Designing a nanobody against a fungal protein similar to Altered inheritance of mitochondria protein 1

The target is a saccharomyceta protein annotated as similar to Altered inheritance of mitochondria protein 1 (P39724).

Target sequence: MLRLYRSFSTTVRRLNLAPPAELDAQELHVFKKLNAALEPTRLQVQDISGGCGSMYAIEIASSKFKGIPMVKQHRLVNEVIAEEIKTWHGVRLTTKAD

Starting nanobody, numbered sequentially along the chain: EVQLVESGGGLVEAGGSLRLSCVASGLTSSIKIMAWFRQVPGQEREFVSHIFWRSGVTYYADSVKGRFTISRDNAKNAMYLQMNELKPDDTAVYYCAARNTYYGPATRAENYDFWGQGTQVTVSS

Folding the sequences together gives this model.
């Protein structure tokens, strides 16, 4: 019964990219989620509704998009942030394989 | 709260095929990513393939690309690994794994919370 015990130290899950300091709470939440899940080389998350939190633009480049068609790249992003998208009026999504 | 049971392992000659199955039970609605790992005695578990559960997007280790196909059936809470063109180097215990989060690389075994008991695949030549 040798269970791998999960340590309370401290391997903080590293973000690939440092989030910009200017992100509001929701932008930062979405940024961190996408950064951890898809390991992007470029990531922008912006509330484009004037701060109302209802419409977002997301630009993301990742090697995880290589070899899959754009429809599947978008589905993957939508899967990762499905809970957040439910509360939005819309999202503009740009994905790039790199 | 998630239980995983693998099946389908066995003995096969090089160049042959096997299909592994993994059935999930318990609190399966929370599953985000499922994967296959394999292990040779004395070595760490090696990533084979993973699938994002809802979108069905799949990823493979370079050593199995083109030969192995991961798939899932959400209605049955089942994941499969079709293994074609098997080589002696594919001999290992194959494990089904699942996790309830998207955080962290899906290719690392330590990022998975639930594991099956494993099924032996032996490729003779």
């Amino acid at each position: 019964m040798l269970r791998l015990y999960r340590s309370f130290s401290t391997t903080v899950r590293r973000l690939n990219l440092a989030p910009p300091a200017e992100l509001d709470a929701q932008e930062l939440h979405v940024f961190k989620k996408l950064n951890a899940a898809l390991e992007p080389t470029r990531l922008q998350v912006q509330d484009i509704s004037g701060g109302c939190g209802s419409m977002y633009a997301i630009e993301i480049a990742s090697s995880k998009f290589k070899g899959i068609p754009m429809v599947k790249q978008h589905r993957l992003v939508n899967e990762v942030i499905a809970e957040e998208i439910k509360t939005w009026h819309g999202v503009r999504l740009t994905t790039k394989a790199d | 709260e998630v239980q995983l049971v693998e099946s389908g392992g066995g003995l096969v000659e090089a160049g042959g095929s096997l299909r592994l199955s993994c059935v999930a039970s318990g609190l399966t609605s929370s599953i985000k990513i499922m994967a296959w790992f394999r292990q040779v005695p004395g070595q760490e578990r090696e990533f084979v393939s993973h699938i994002f559960w809802r979108s069905g997007v799949t990823y493979y280790a370079d050593s199995v690309k083109g030969r192995f196909t991961i798939s899932r059936d959400n209605a049955k809470n089942a994941m499969y690994l079709q293994m074609n063109e098997l080589k002696p180097d594919d001999t290992a215990v194959y494990y089904c794994a699942a996790r309830n989060t998207y955080y962290g690389p899906a290719t690392r075994a330590e990022n998975y919370d639930f594991w099956g008991q494993g099924t032996q695949v032996t490729v003779s030549s």

Every structure and every effect on binding described here comes from computation, not from experiment.

Round 1 introduces S55W in the nanobody's CDR2, and the mutation is predicted to be deleterious. In the parent sequence, S55 lies against target residues R75 and E79, hydrogen bonding to E79 through both backbone and side chain. The variant cannot be placed reliably on the target, perhaps because tryptophan is too bulky to sit so close to this helix.

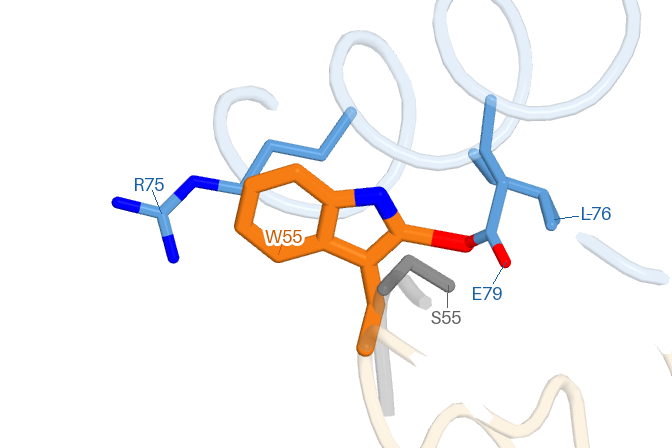
S55W beside target R75, L76 and E79, with the old side chain in gray, the new one in orange and target residues in blue. Each close-up shows one of several predicted models, with close polar atoms joined by dashes; the text follows the consensus of the predictions, so the two can differ.

In round 2, Y102L in CDR3 is expected to hurt binding. The tyrosine rests on target A37, E79 and V80 and hydrogen bonds to E79. Leucine keeps the hydrophobic character but has neither the broad ring nor the hydroxyl, and no dependable model of the complex emerges.

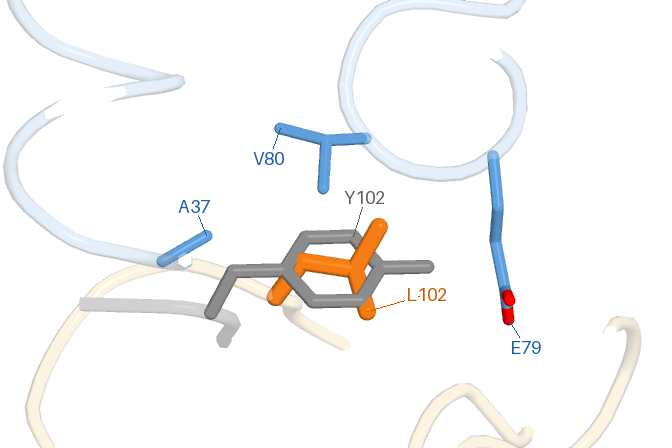
Y102L with target A37, E79 and V80.

Round 3 combines S55W/Y103W/D113Q and ranks lower than the parent sequence. The nanobody's Y103 lies against target K33 and A36, while D113 has no stable partner. The binding mode becomes uncertain, as it does with S55W alone, so little can be learned about the other two mutations.

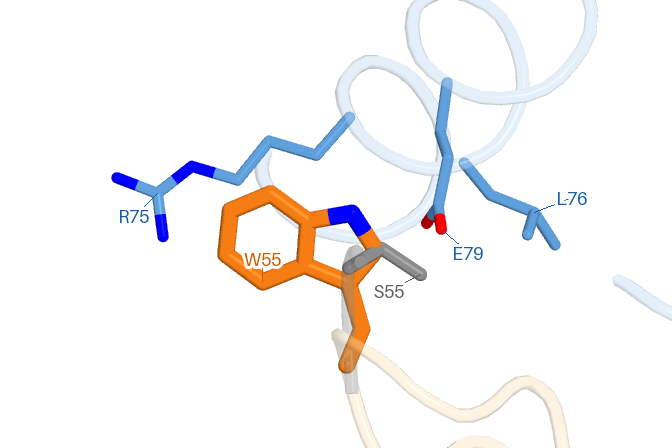
S55W with target R75, L76 and E79.

F52N/Y102M/Y103S, in round 4, is predicted to impair binding. It removes three aromatic rings at once: that of F52 from target L76 and E79, and those of the CDR3 tyrosines from the surface around target A36 and A37. The loss of so much nonpolar area may explain why the variant finds no well-defined position.

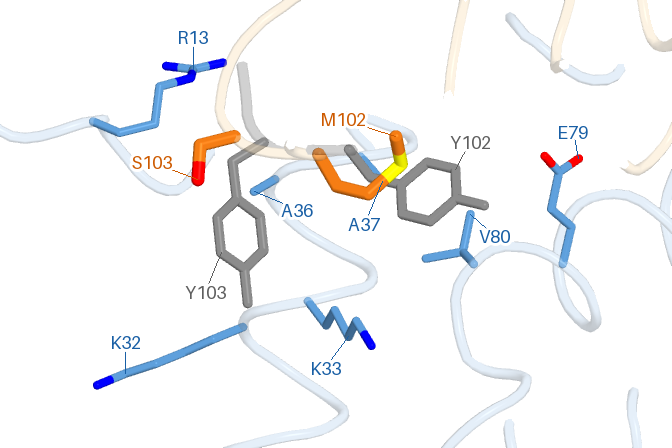
Y102M/Y103S laid onto the parent's pose, near target K33, A36, A37, E79 and V80.

Round 5 tests Y59N/Y102F/G104K, which also ranks lower. The nanobody's Y59 lies along target K64 and hydrogen bonds to its backbone, a reach that asparagine probably lacks. Meanwhile, position 102 loses its hydroxyl, and a long, charged side chain replaces a glycine that grazes target A36. With no trustworthy structure, these effects cannot be separated.

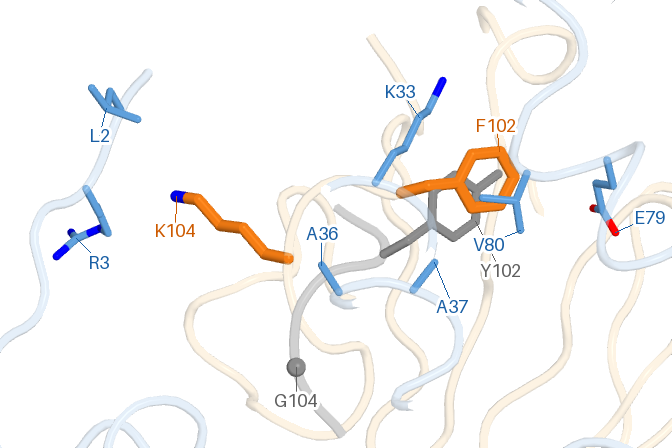
Y102F/G104K near target K33, A36, A37, E79 and V80.

In round 6, R54N is predicted to be neutral. Asparagine, like arginine, touches target E79 and forms a backbone hydrogen bond with it, which suggests that the positive charge adds little in this pose. The parent sequence is retained.

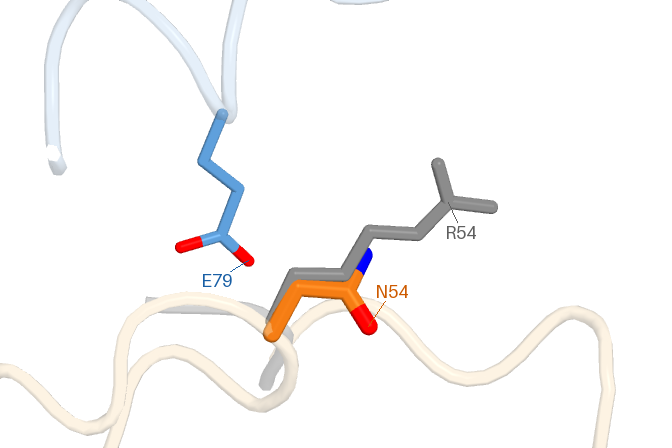
R54N with target E79.

S55N, in round 7, is expected to hurt. Asparagine could in principle replace the serine's hydrogen bond to target E79, yet the model no longer settles on a clear arrangement. Hydrogen-bonding capacity alone does not seem to be enough here.

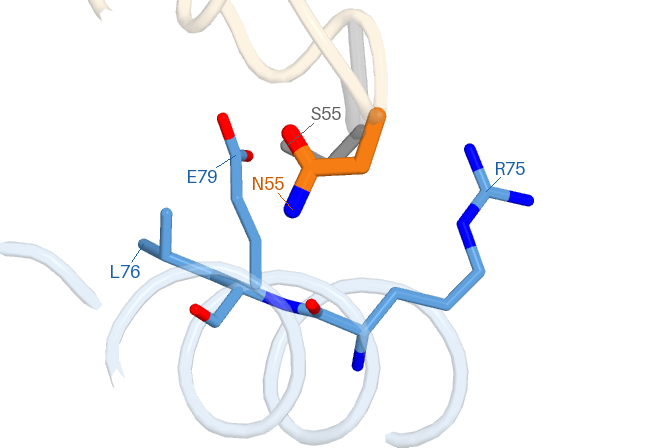
S55N laid onto the parent's pose, with target R75, L76 and E79.

Round 8 introduces S55I, which is predicted to improve binding. The pose shifts, and position 55 trades its contacts with target R75 and E79 for a hydrophobic contact with target L76. The nanobody's R54 exchanges its backbone hydrogen bond to E79 for a salt bridge, while F52 leaves E79 and V57 leaves L76. A compact, branched hydrocarbon apparently suits the leucine well enough to offset these losses. S55I joins the parent sequence.

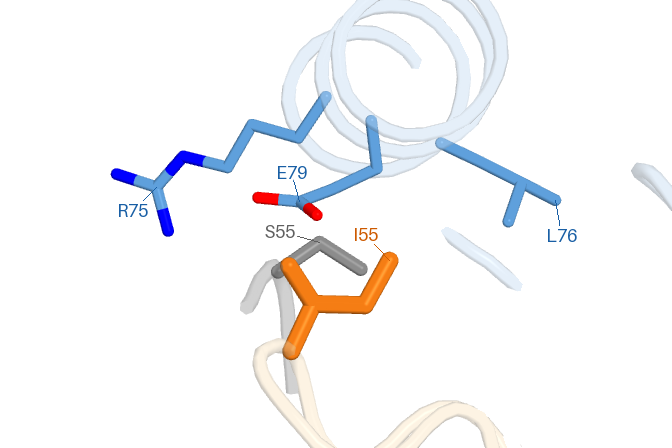
S55I with target R75, L76 and E79.

In round 9, R54G/R99Q/Y103T ranks far higher. Glycine gives up the salt bridge to target E79 but restores the backbone hydrogen bond. T103 only brushes target A36, and position 99 has no lasting contact before or after. As the pose shifts again, the nanobody's H50 hydrogen bonds to target K64, F52 reaches target L38 and I55 meets target R75, although Y102 parts from E79. Trimming two large side chains may let the loops seat better, but no mutation can be credited individually. All three are carried forward.

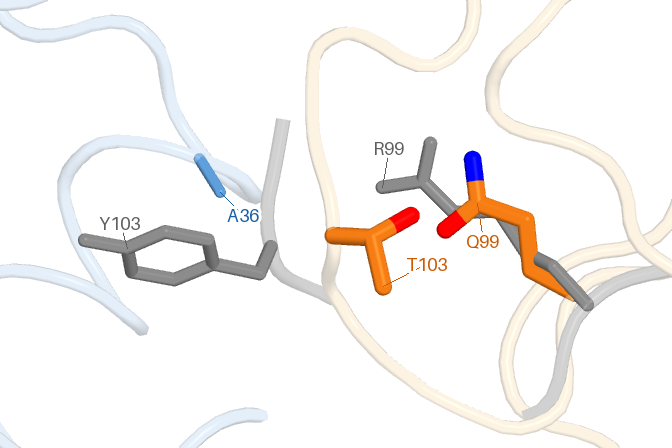
Y103T and R99Q with target A36, the old binder laid onto the new pose.

F52I/W53L/G54A, in round 10, is predicted to be strongly deleterious. I52 keeps target L76 but loses L38, and L53 loses the tryptophan's faint contact with target E79. In the altered pose, the backbone hydrogen bonds from positions 54 and 55 to E79 disappear, as does the bond from H50 to target K64. Y102 regains its hydrogen bond to E79 and V57 reaches target I68, but these gains evidently do not make up for the disruption of CDR2.

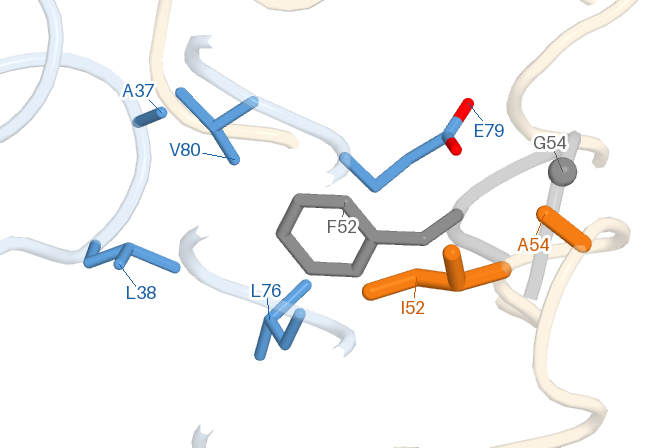
F52I/G54A with target A37, L38, L76, E79 and V80.

Round 11 tests T107S/Y112F/D113Q in CDR3, and the set is expected to help. None of the original residues contacts the target consistently, and the only new contact is a slight one between S107 and target E39. The contacts do not explain the gain. This variant becomes the parent sequence.

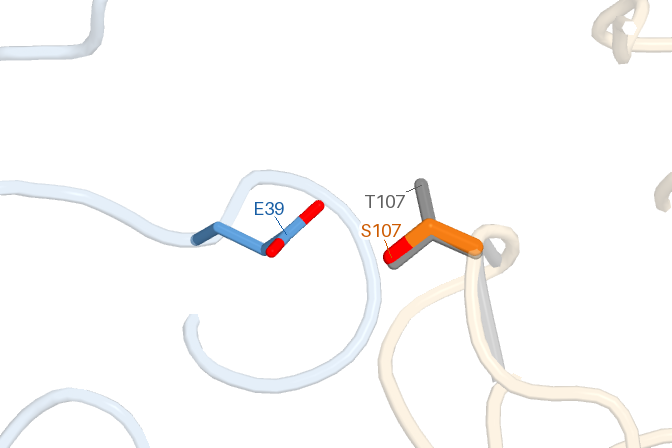
T107S with target E39, the old binder laid onto the new pose.

In round 12, Y102S is predicted to impair binding severely. The tyrosine now spans target K33, A37 and V80, bridging two helices, whereas serine hardly reaches A36 and A37. Both residues carry a hydroxyl, so this single mutation points to the ring's coverage of a largely nonpolar patch as the important feature.

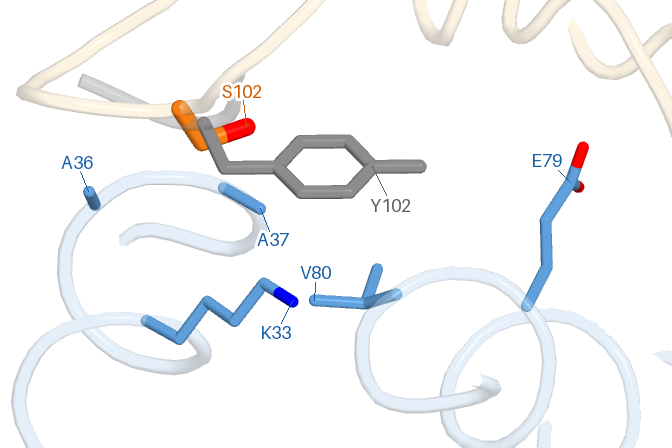
Y102S with target K33, A36, A37, E79 and V80.

H50Q/I55W/Y59Q, in round 13, ranks far lower. It replaces both nanobody residues that hydrogen bond to target K64, along with an isoleucine that by now nestles among target K72, R75, L76 and E79. No reliable complex results. Tryptophan may again be too large at position 55, though the glutamines could contribute.

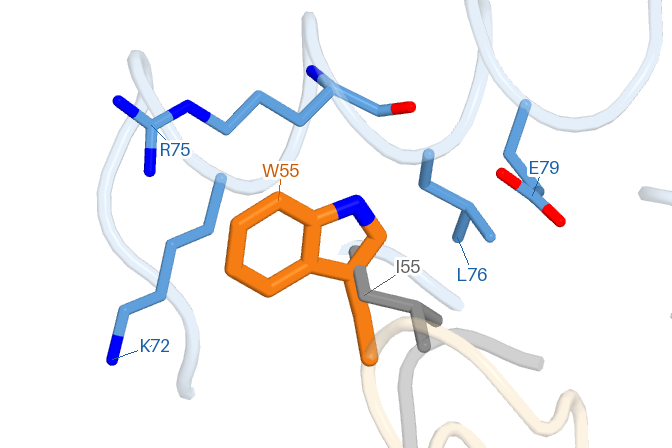
I55W with target K72, R75, L76 and E79.

Round 14 introduces K32N/F52M/Y59W, which is expected to hurt considerably. The nanobody's F52 touches target A37, L38 and L76, but methionine holds only L76. N32 loses the lysine's marginal contact with target E79. W59 preserves the interactions with target K64 and adds L76, so reduced packing at position 52 is a plausible, though not isolated, cause.

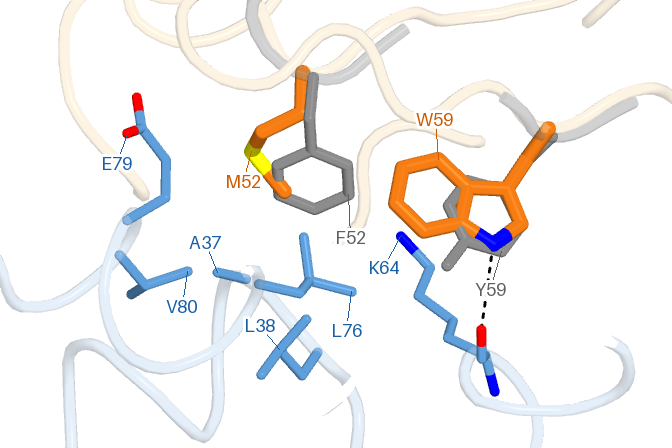
F52M/Y59W with target A37, L38, K64, L76, E79 and V80.

In round 15, F52Y/T103D/R108K is predicted to be deleterious. Y52 keeps target L38 and L76, touches K64 and hydrogen bonds to the backbone of A37. D103 still skims target A36, and K108 no longer holds a positive charge near target R14. These changes look harmless or helpful, but the pose moves. Although H50 and V57 gain packing, G54 loses its hydrogen bond to target E79, I55 slips off that residue, and Y59 loses its bond to the K64 backbone. The new interactions may come at the expense of better ones.

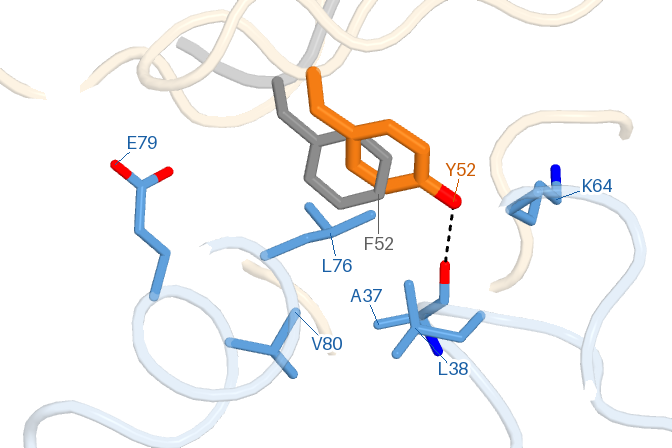
F52Y with target A37, L38, K64, L76, E79 and V80.

G54R/Y102D/P105Q, in round 16, ranks much lower. Arginine returns in place of the glycine bonded to target E79, a carboxylate replaces the ring over target A37 and V80, and the proline resting on target R14 and E39 is removed. The complex cannot be modelled with confidence. Charged side chains are costly to bury, so aspartate is probably a poor match for its patch.

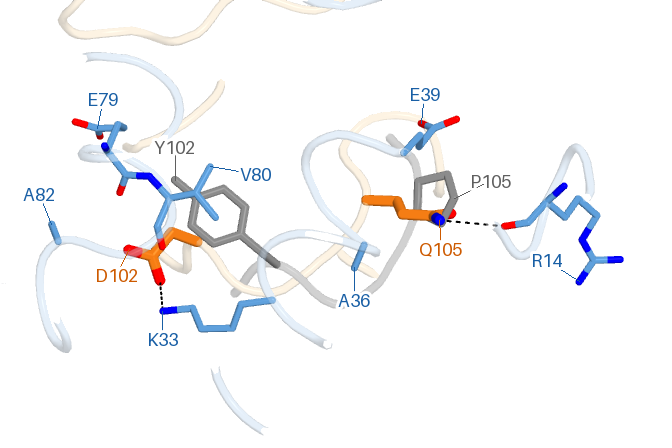
P105Q/Y102D near target R14, K33, A36, E39, E79 and V80.

Round 17 tests G54E/Y102W/R108S and is predicted to impair binding greatly. W102 retains the tyrosine's contacts, adds target E79 and hydrogen bonds to the backbone of target V80, while S108 removes the like charge near target R14. However, E54 brings a negative charge against E79, and positions 54 and 55 both lose their backbone hydrogen bonds to it. Repulsion there may outweigh the gains, leaving the merit of tryptophan itself unresolved.

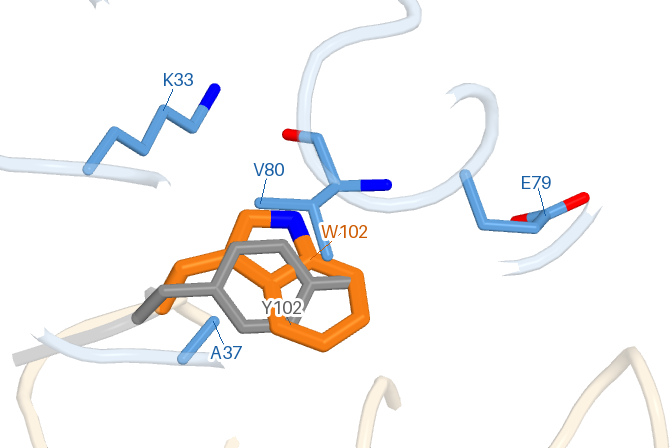
Y102W with target K33, A37, E79 and V80.

In round 18, F52M/Y59F/Y102N is expected to hurt badly. It takes away the rings that cover target A37, L38, L76 and V80, as well as the Y59 hydroxyl, the likely partner of the target K64 backbone. Weakening all these sites together may be why no convincing pose is found.

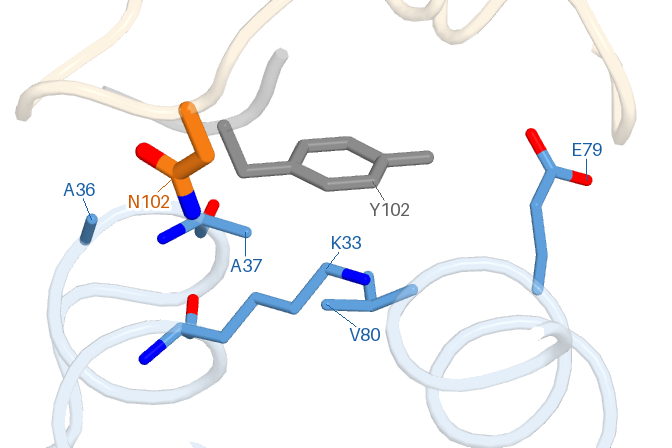
Y102N laid onto the parent's pose, with target K33, A36, A37, E79 and V80.

G54K/I55V/G104L, in round 19, ranks far lower. Long side chains replace the glycines next to target E79 and A36, and valine offers less surface than isoleucine to the helix bearing target L76. Crowding and lost packing are both possible causes, but the modelled complex is too uncertain to distinguish them.

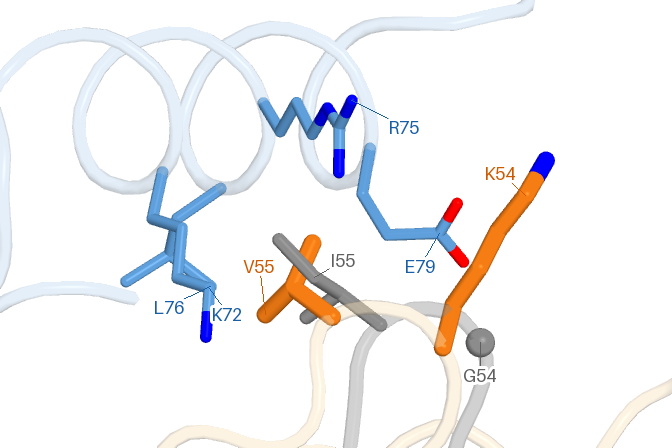
I55V/G54K with target K72, R75, L76 and E79.

The best design overall is the parent sequence established in round 11, which carries R54G/S55I/R99Q/Y103T/T107S/Y112F/D113Q. It ranks far higher than the starting nanobody, and its interface is predicted with confidence.

Final sequence: EVQLVESGGGLVEAGGSLRLSCVASGLTSSIKIMAWFRQVPGQEREFVSHIFWGIGVTYYADSVKGRFTISRDNAKNAMYLQMNELKPDDTAVYYCAAQNTYTGPASRAENFQFWGQGTQVTVSS

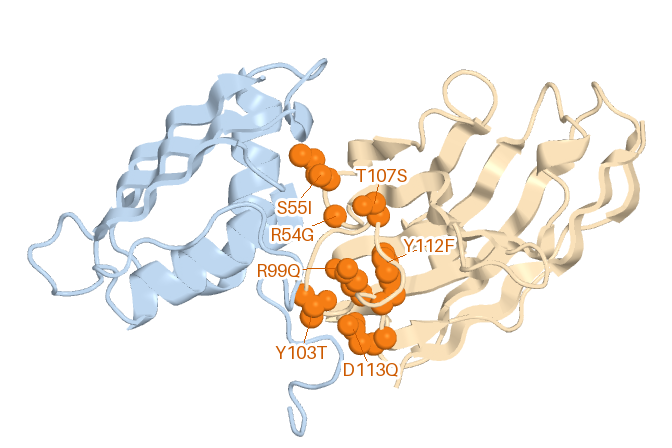
The final complex, with the target in pale blue, the nanobody in pale orange and the side chains that differ from the start as orange spheres.

The predictions favor a binder that covers the nonpolar surfaces of the target's helices and secures that packing with hydrogen bonds. The clearest evidence, from single mutations, concerns nanobody positions 55 and 102. Position 55 favors isoleucine, set against target K72, R75, L76 and E79, over serine, asparagine or bulky tryptophan. Position 102 favors tyrosine, lying across target K33, A37 and V80, over the smaller leucine or serine.

Evidence from combined mutations is less direct. It favors phenylalanine at position 52 to span target A37, L38 and L76, and glycine at 54, where the backbone joins that of I55 in hydrogen bonding to target E79. H50 and Y59 supply hydrogen bonds to target K64, and a small threonine is accommodated at 103. At the periphery, V57 touches target K72, P105 rests on target R14 and E39, and E110 forms a salt bridge with R14.

The predictions argue against shrinking the aromatic residues, placing an acidic side chain beside target E79, or adding contacts that pull CDR2 away from its hydrogen bonds to target E79 and K64.